The target was a DUF4376 domain-containing protein from an unclassified Methylobacterium.

Target sequence: MAYAYEAHLAAEAGGTTWDGWAVAVNERALTRTLSEVTATLLDARKDSDPWTFADGVDRPLTNDRLKVLSLQIRRHIGVCLAVYNQVAAGIGAGAITTAEVDGAFADVDAIVLKAAS

Starting antibody Fv, numbered sequentially along each chain: VH: DVQLQESGPSLVKPSQTLSLTCSVTGDSIARHLSSWIRKFPGNRLEYMGYVGSQGYTYYNPSLKSRISITRDTSKNQYYLDLNSVTTEDTATYYCANGQLAYWGQGTLVTVSA VL: DIVLTQSPATLSVTPGNSVSLSCRASQSIRNFLHWYQQKSHESPRLLIKYASTRESGIPSRFRGRGRGTRFRLSINSVETEDFGMYFCQQELGENPTFGGGTKLEIK

A model of the two together, with the target as the first chain:
């Protein structure tokens, strides 16, 4: 249980790759994402406004692309949770090892990106 | 080491659909924004559009009634369809990633009767 | 559309000399400008991103500067491999546009 919970937190915090850019998934990044999406809804964000990616570099990110990015962040979080729930159920049944936990969380990127095809 | 390679016909008749394939190796197209660019005679470059995350597309407004960009992540390929071509669509067509750092070799498509 | 105007259209230089290429934008694009080289029968090659950052593997003789509407690419001590076409490209918004190009040729 403790091992699986730590693997869940590590997978979530590992972030996601969106359109070739590494995107952070931590409390600061989520707060900034919410703020910028809210600004978009209030017609206060311009398509020329930059976004800071996980490498610390500011790049242009249009409002439509910001909305797509925010949905992938949400999906990443949801997939990490779904994998954790499966793994936790398996541990409760005595059915899986720490290696199997690691393997399950290694699949997160593939699951997140498959829906984007 | 990402590599991109265009394929498709080199000659298309006016009013037909130009269809090209970009085959990608070295990384999954699901991780990248997948772009098409063309270069006209006279060295003018035009960004045509992309397909990216969640299957979202962007098309150059000058083309958006005629263009479709799609992908198949299981084959690691993405596609350009340009409908109702004219001789003004004669160009070298490139596929490239979203940062435009990796480009295919280009394929010349001539539109001629 | 944001129009990028490159000048001169052609630039003749003796190897060993230095040159500067100009790109002017029709409106401010901040530092969201990129430079490409294209040699005959080759694909475009990214040289400089975000006005001044060299792409990995690009020789230090290539330097970019500028912000807003005026940008320059400098090539110090031009080598024979540097001859070809140079394009600027803007990335403000969804509709990237390219300049008309500058041909760098041997004098």

All structures and binding effects described here were predicted, and none were measured.

## Variant 1: heavy Q54Y

Heavy Q54Y, placed in the starting antibody, shifted predicted binding very unfavorably. Gln54, in CDR-H2, had rested against target Ala116. With the larger tyrosine there was no reliable model of the complex, so contacts could not explain the loss.

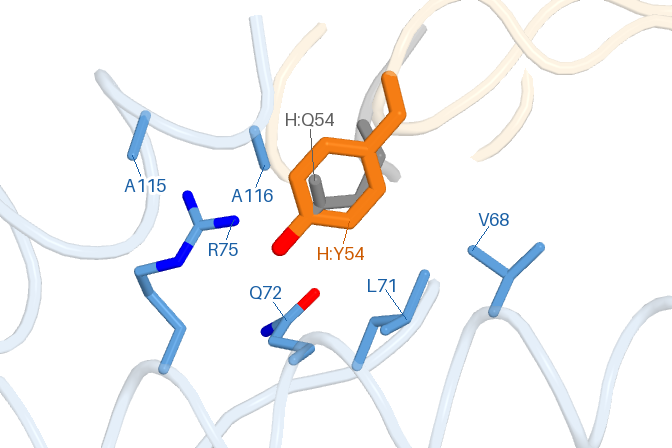
Heavy Q54Y near target Gln72, Arg75 and Ala116, with the old side chain gray, the new one orange and target residues blue. In every panel, a dashed line is a polar contact in that particular model; the text goes by what most predictions agree on, which may be fewer bonds.

## Variant 2: heavy Q54L and Q99V

Heavy Q54L with Q99V sharply lowered predicted affinity. In the parent, Gln99 of CDR-H3 hydrogen-bonded to the backbone of target Gly20 and lay against Trp21. Both replacements removed polar amides, but the binding mode became uncertain and neither could be blamed alone.

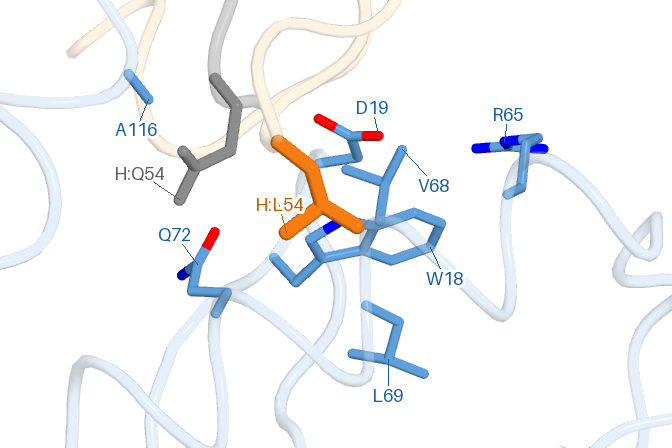
Heavy Q54L near target Trp18, Val68 and Ala116, with the variant laid onto the parent's pose.

## Variant 3: heavy S53T

Heavy S53T was predicted to bind more loosely than the parent. Ser53, in CDR-H2, had touched target Trp18 and hydrogen-bonded to Gln72 and, through its backbone, Asp19. Threonine's extra methyl may have crowded this site, though no dependable pose emerged to confirm it.

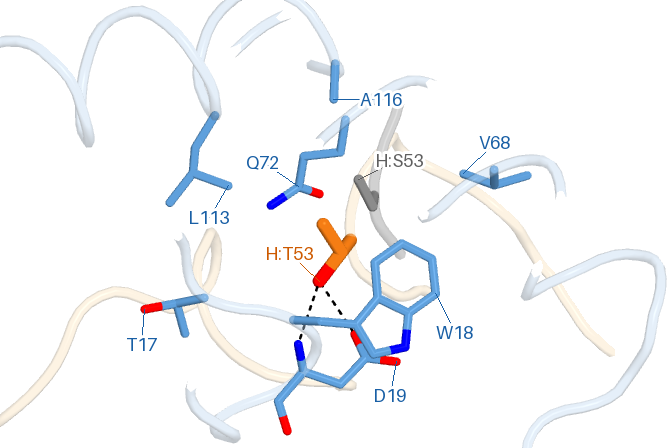
Heavy S53T near target Trp18, Asp19 and Gln72.

## Variant 4: heavy G98N and light E94K

Heavy G98N with light E94K had the advantage over the parent in predicted binding. Asn98 brushed target Asp19 and Gly20, where glycine had made no steady contact. In CDR-L3, Lys94 gave up glutamate's hydrogen bond to target Thr62 and contact with Arg65, but formed salt bridges with Asp47 and Asp64. Heavy Gln54 also gained a hydrogen bond to the backbone of target Val112. Credit could not be divided, and both replacements were carried forward.

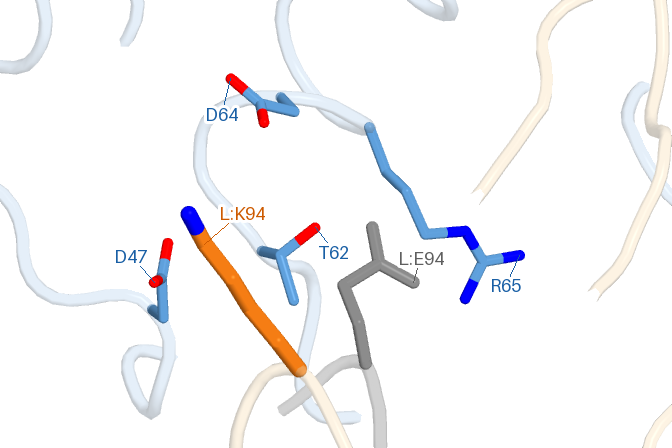
Light E94K near target Asp47, Thr62, Asp64 and Arg65.

## Variant 5: light G93I

Light G93I left predicted binding about where it was. Gly93, in CDR-L3, had only grazed target Asp47, Ser48 and Thr62, and isoleucine found no lasting partner. The added hydrophobic bulk apparently went unused, and glycine stayed.

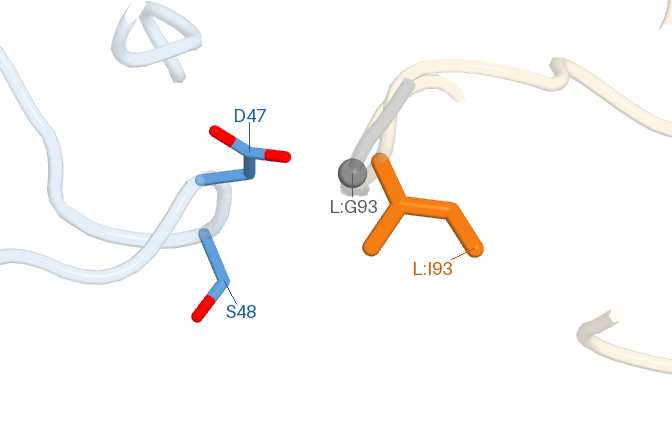
Light G93I near target Asp47 and Ser48.

## Variant 6: heavy Q54D

Heavy Q54D raised predicted affinity. The hydrogen bond to target Val112 disappeared, but Asp54 nestled against Trp18 and Val68 and formed a salt bridge with Arg65. That charge pairing probably outweighed the nearness of the like-charged target Asp19. Nearby, heavy Ser53 and Tyr56 lost their contacts with target Trp18 and Val68, respectively. This variant became the parent.

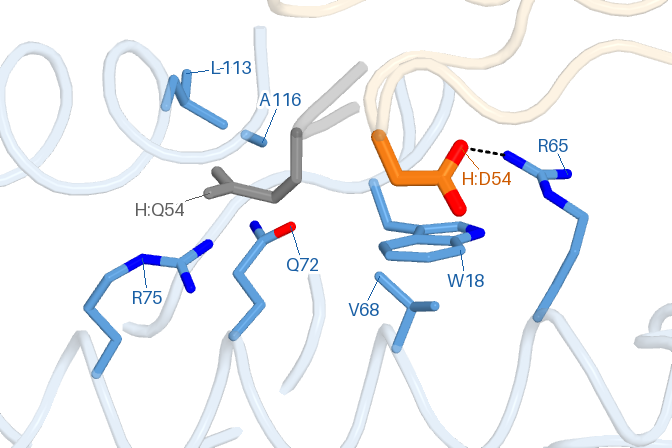
Heavy Q54D near target Trp18, Arg65 and Val68.

## Variant 7: light G93P

Light G93P came out as probably tighter than the parent. Where glycine had skimmed the surface, proline sat against target Pro60 and Thr62, although light Leu92 lost contact with target Ser48. The compact ring may have both fitted the surface and stiffened the loop, something isoleucine had not offered. Pro93 was kept.

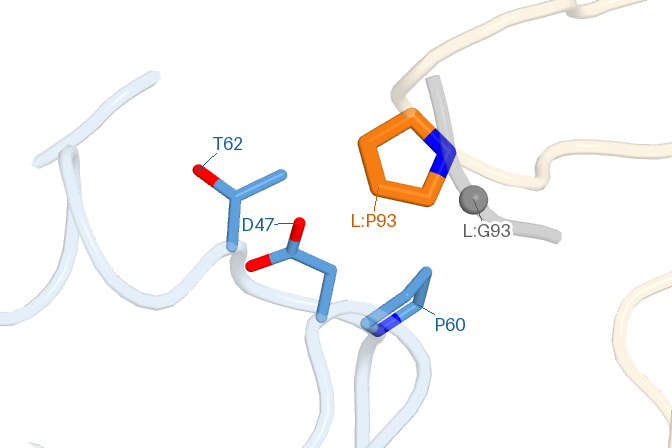
Light G93P near target Asp47, Pro60 and Thr62, with the old binder laid onto the new pose.

## Variant 8: heavy S53M, heavy Q99S and light R30K

Heavy S53M, heavy Q99S and light R30K together lost to the parent in predicted binding. Met53 spread over target Thr17, Trp18 and Asp19, but of serine's hydrogen bonds to Asp19 it kept only the one from its backbone. Ser99 hardly reached target Trp21, and Lys30 lacked arginine's salt bridge to target Asp49. Heavy Arg31 also lost its salt bridge to target Asp109. Any of these losses could have contributed.

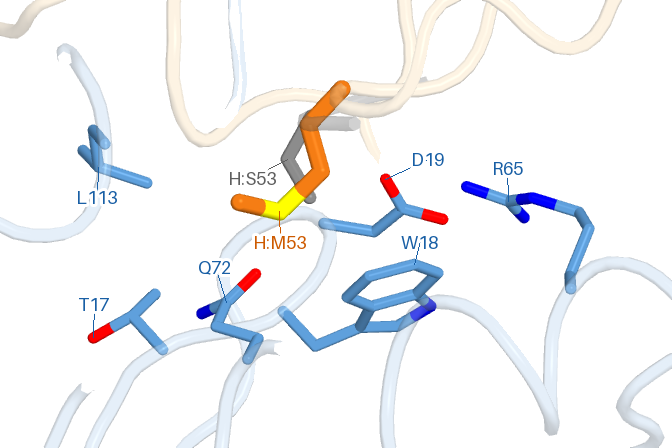
Heavy S53M near target Thr17, Trp18 and Asp19.

## Variant 9: heavy G52Y

Heavy G52Y shifted predicted binding strongly for the worse. Gly52, in CDR-H2, had lightly touched target Asp19 and Arg65. There was perhaps no room for an aromatic ring, but the variant gave no trustworthy pose in which to check.

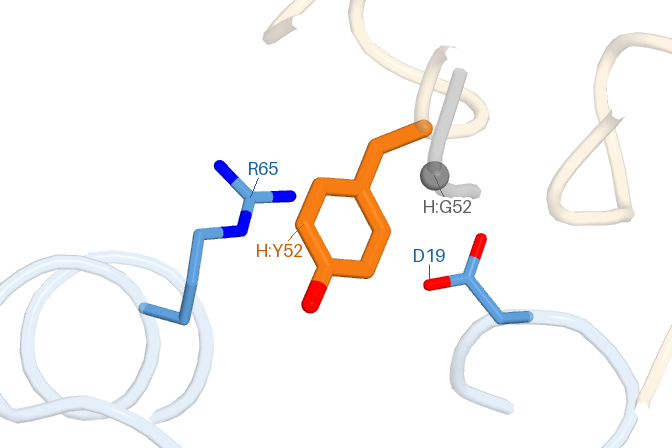
Heavy G52Y near target Asp19 and Arg65.

## Variant 10: light R30Y

Light R30Y greatly reduced predicted affinity. Arg30, in CDR-L1, had formed a salt bridge with target Asp49, whereas tyrosine made no stable contact. This acidic target loop seemed to suit a long, positively charged side chain.

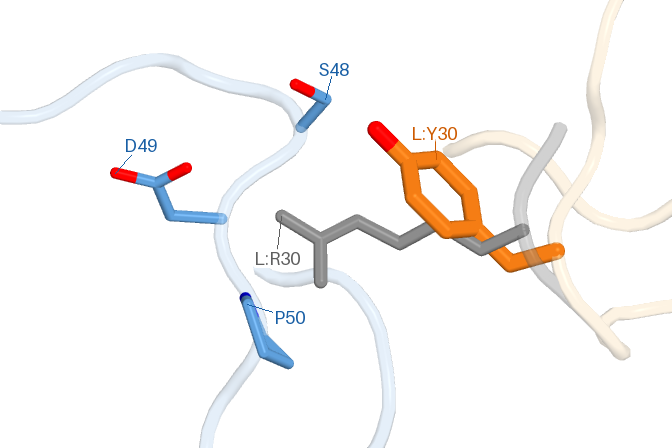
Light R30Y near target Ser48, Asp49 and Pro50.

## Variant 11: heavy S53F and D54Q

Heavy S53F with D54Q was expected to bind far more loosely than the parent. The pair removed the serine hydroxyl beside target Asp19 and the charge that paired with Arg65. The complex could not be placed with confidence, leaving each replacement's share unknown.

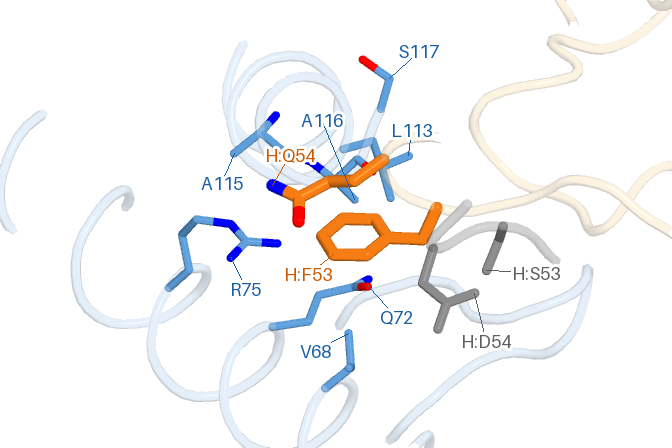
Heavy S53F and D54Q near target Val68, Gln72 and Leu113, with the variant laid onto the parent's pose.

## Variant 12: heavy H32I, heavy Y50W and light K94E

Heavy H32I, heavy Y50W and light K94E together beat the parent in predicted binding. Ile32, in CDR-H1, settled onto target Gly20, which histidine had only brushed. Trp50, in CDR-H2, lay against target Arg65, where tyrosine had made no steady contact. The restored Glu94 traded lysine's salt bridge with target Asp47 for one with Arg65 and hydrogen-bonded to Thr62, despite sitting near Asp19. Heavy Asn98 also gained a hydrogen bond to the backbone of target Asp19.

All three were carried forward, with none tested alone. Lysine and glutamate at light 94 had now each appeared in an improved variant, so neither charge was shown to be superior.

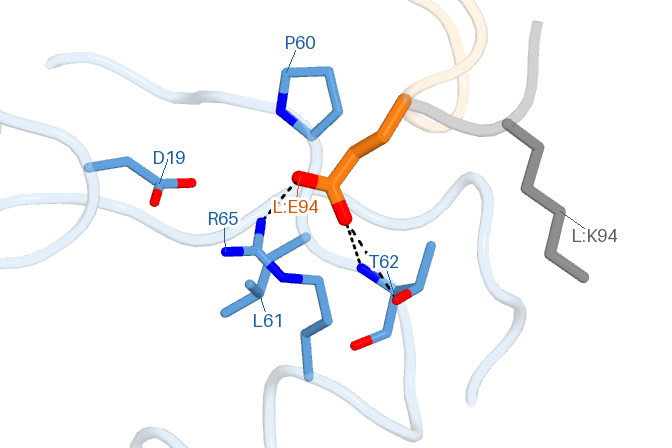
Light K94E near target Asp19, Pro60, Thr62 and Arg65, with the old binder laid onto the new pose.

## Variant 13: heavy L33I

Heavy L33I moved predicted binding in the unfavorable direction. Both side chains at this CDR-H1 position touched target Asp19, but heavy Ile32 lost target Gly20, heavy Asn98 lost target Trp21, and light Pro93 lost target Asp47. Branching closer to the backbone may have disturbed the surrounding fit.

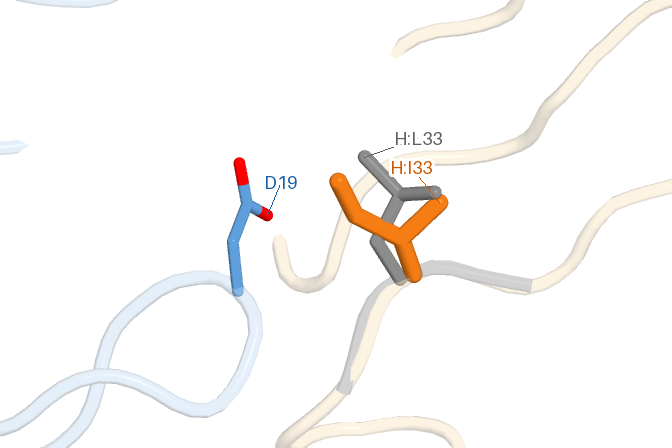
Heavy L33I beside target Asp19.

## Variant 14: heavy L33P

Heavy L33P cut predicted affinity steeply. Proline still touched target Asp19, but heavy Arg31 lost its contact with target Thr17 and its salt bridge to Asp109, and heavy Ile32 left target Gly20. As with isoleucine, the cost seemed to fall on neighboring residues, here perhaps because proline reshaped CDR-H1.

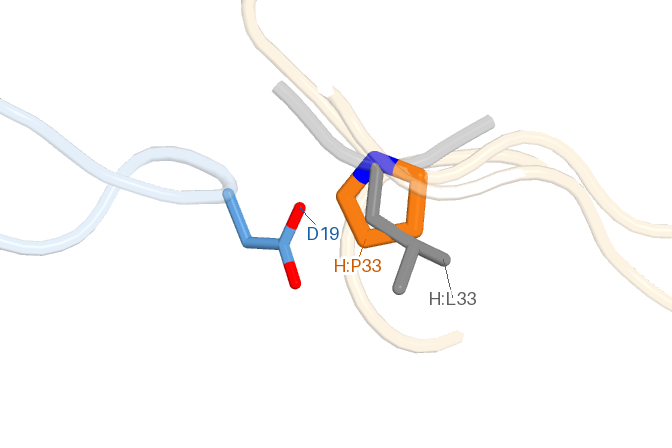
Heavy L33P beside target Asp19.

## Variant 15: heavy S53A

Heavy S53A was probably a looser binder than the parent. Alanine kept the backbone hydrogen bond to target Asp19 but lacked the hydroxyl needed for serine's others. Since threonine had also fared worse, the site seemed to need both the hydroxyl and a small size.

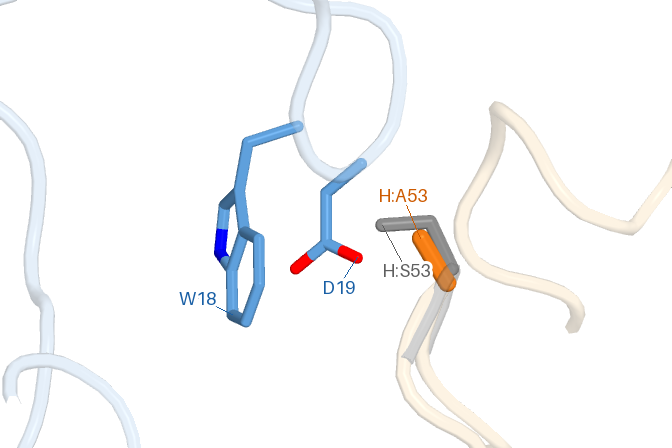
Heavy S53A near target Trp18 and Asp19.

## Variant 16: heavy D54Y

Heavy D54Y left the advantage in predicted binding with the parent. Tyrosine retained contact with target Trp18 and Val68, reached Ala116, and hydrogen-bonded to Gln72 and Arg75. It lost the salt bridge to Arg65, however, and the broader contact apparently did not compensate.

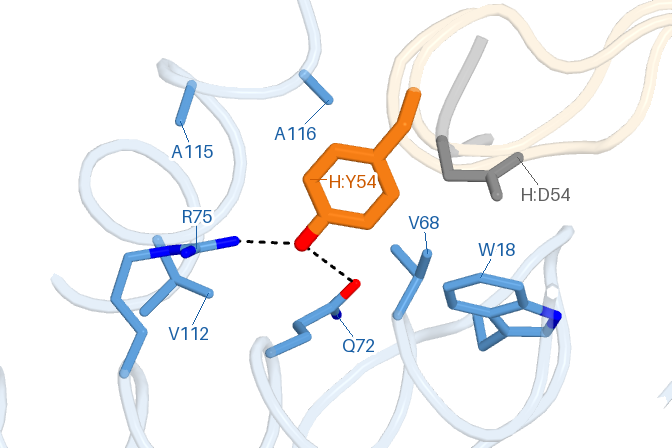
Heavy D54Y near target Trp18, Val68, Gln72 and Arg75.

## Variant 17: heavy D54Y, light Y50F and light P93E

Heavy D54Y, light Y50F and light P93E shifted predicted binding far downward. Besides removing the Asp54 charge, they deleted the CDR-L2 hydroxyl suited to hydrogen-bonding with target Arg59 and put an acid where proline had touched target Asp47. With no convincing pose, these remained only possible causes.

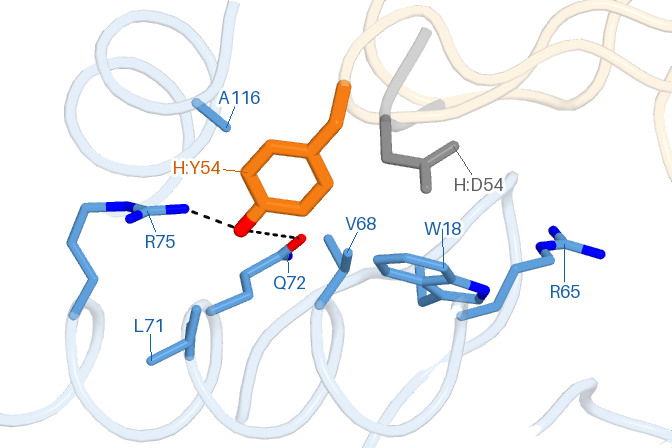
Heavy D54Y near target Trp18, Arg65, Val68 and Gln72.

## Variant 18: light R30T

Light R30T lowered predicted affinity. In this parent, Arg30 leaned on target Pro50 without a salt bridge to Asp49, and the shorter threonine made no consistent contact. Light Tyr50 also lost its packing against target Arg59, and heavy Asp54 and Asn98 lost target Val68 and Trp21, respectively. Arginine's reach may therefore have mattered alongside its charge.

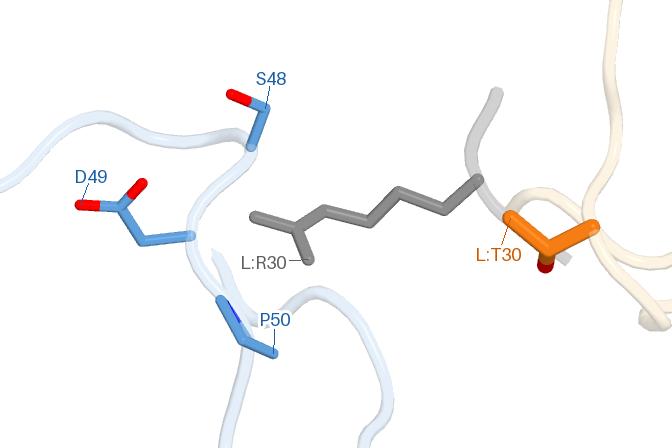
Light R30T near target Ser48, Asp49 and Pro50.

## What the predictions favored

Variant 12 was the best design, with far better predicted binding than the start and a confidently modelled interface. It carried heavy H32I, Y50W, Q54D and G98N and light G93P, with light 94 back at glutamate.

Final sequence: VH: DVQLQESGPSLVKPSQTLSLTCSVTGDSIARILSSWIRKFPGNRLEYMGWVGSDGYTYYNPSLKSRISITRDTSKNQYYLDLNSVTTEDTATYYCANNQLAYWGQGTLVTVSA VL: DIVLTQSPATLSVTPGNSVSLSCRASQSIRNFLHWYQQKSHESPRLLIKYASTRESGIPSRFRGRGRGTRFRLSINSVETEDFGMYFCQQELPENPTFGGGTKLEIK

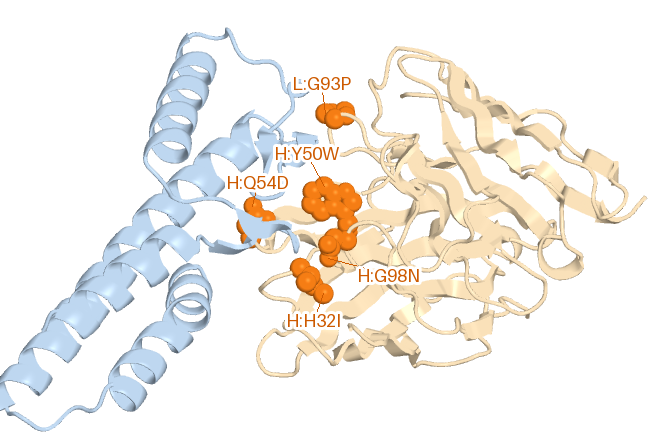
The final complex, with the target pale blue, the binder pale orange and side chains that differ from the start as orange spheres.

Around target Asp19, Gly20 and Trp21, the predictions favored a close fit with hydrogen bonding: serine at heavy 53, glycine at heavy 52 and leucine at heavy 33. Heavy Ile32, Asn98 and Gln99 added contacts there, and heavy Arg31 paired with target Asp109, though none was tested alone.

At target Arg65, they favored a short acid at heavy 54, accompanied in the best design by heavy Trp50 and light Glu94. On the light chain, they favored proline at 93 against target Thr62 and arginine at 30 near target Asp49 and Pro50, while light Phe32 and Tyr50 covered the stretch from target Val57 to Pro60.

The changes to avoid were bulk at heavy 52 or 53, loss of the Ser53 hydroxyl, tyrosine at heavy 54, isoleucine or proline at heavy 33, and tyrosine or threonine at light 30.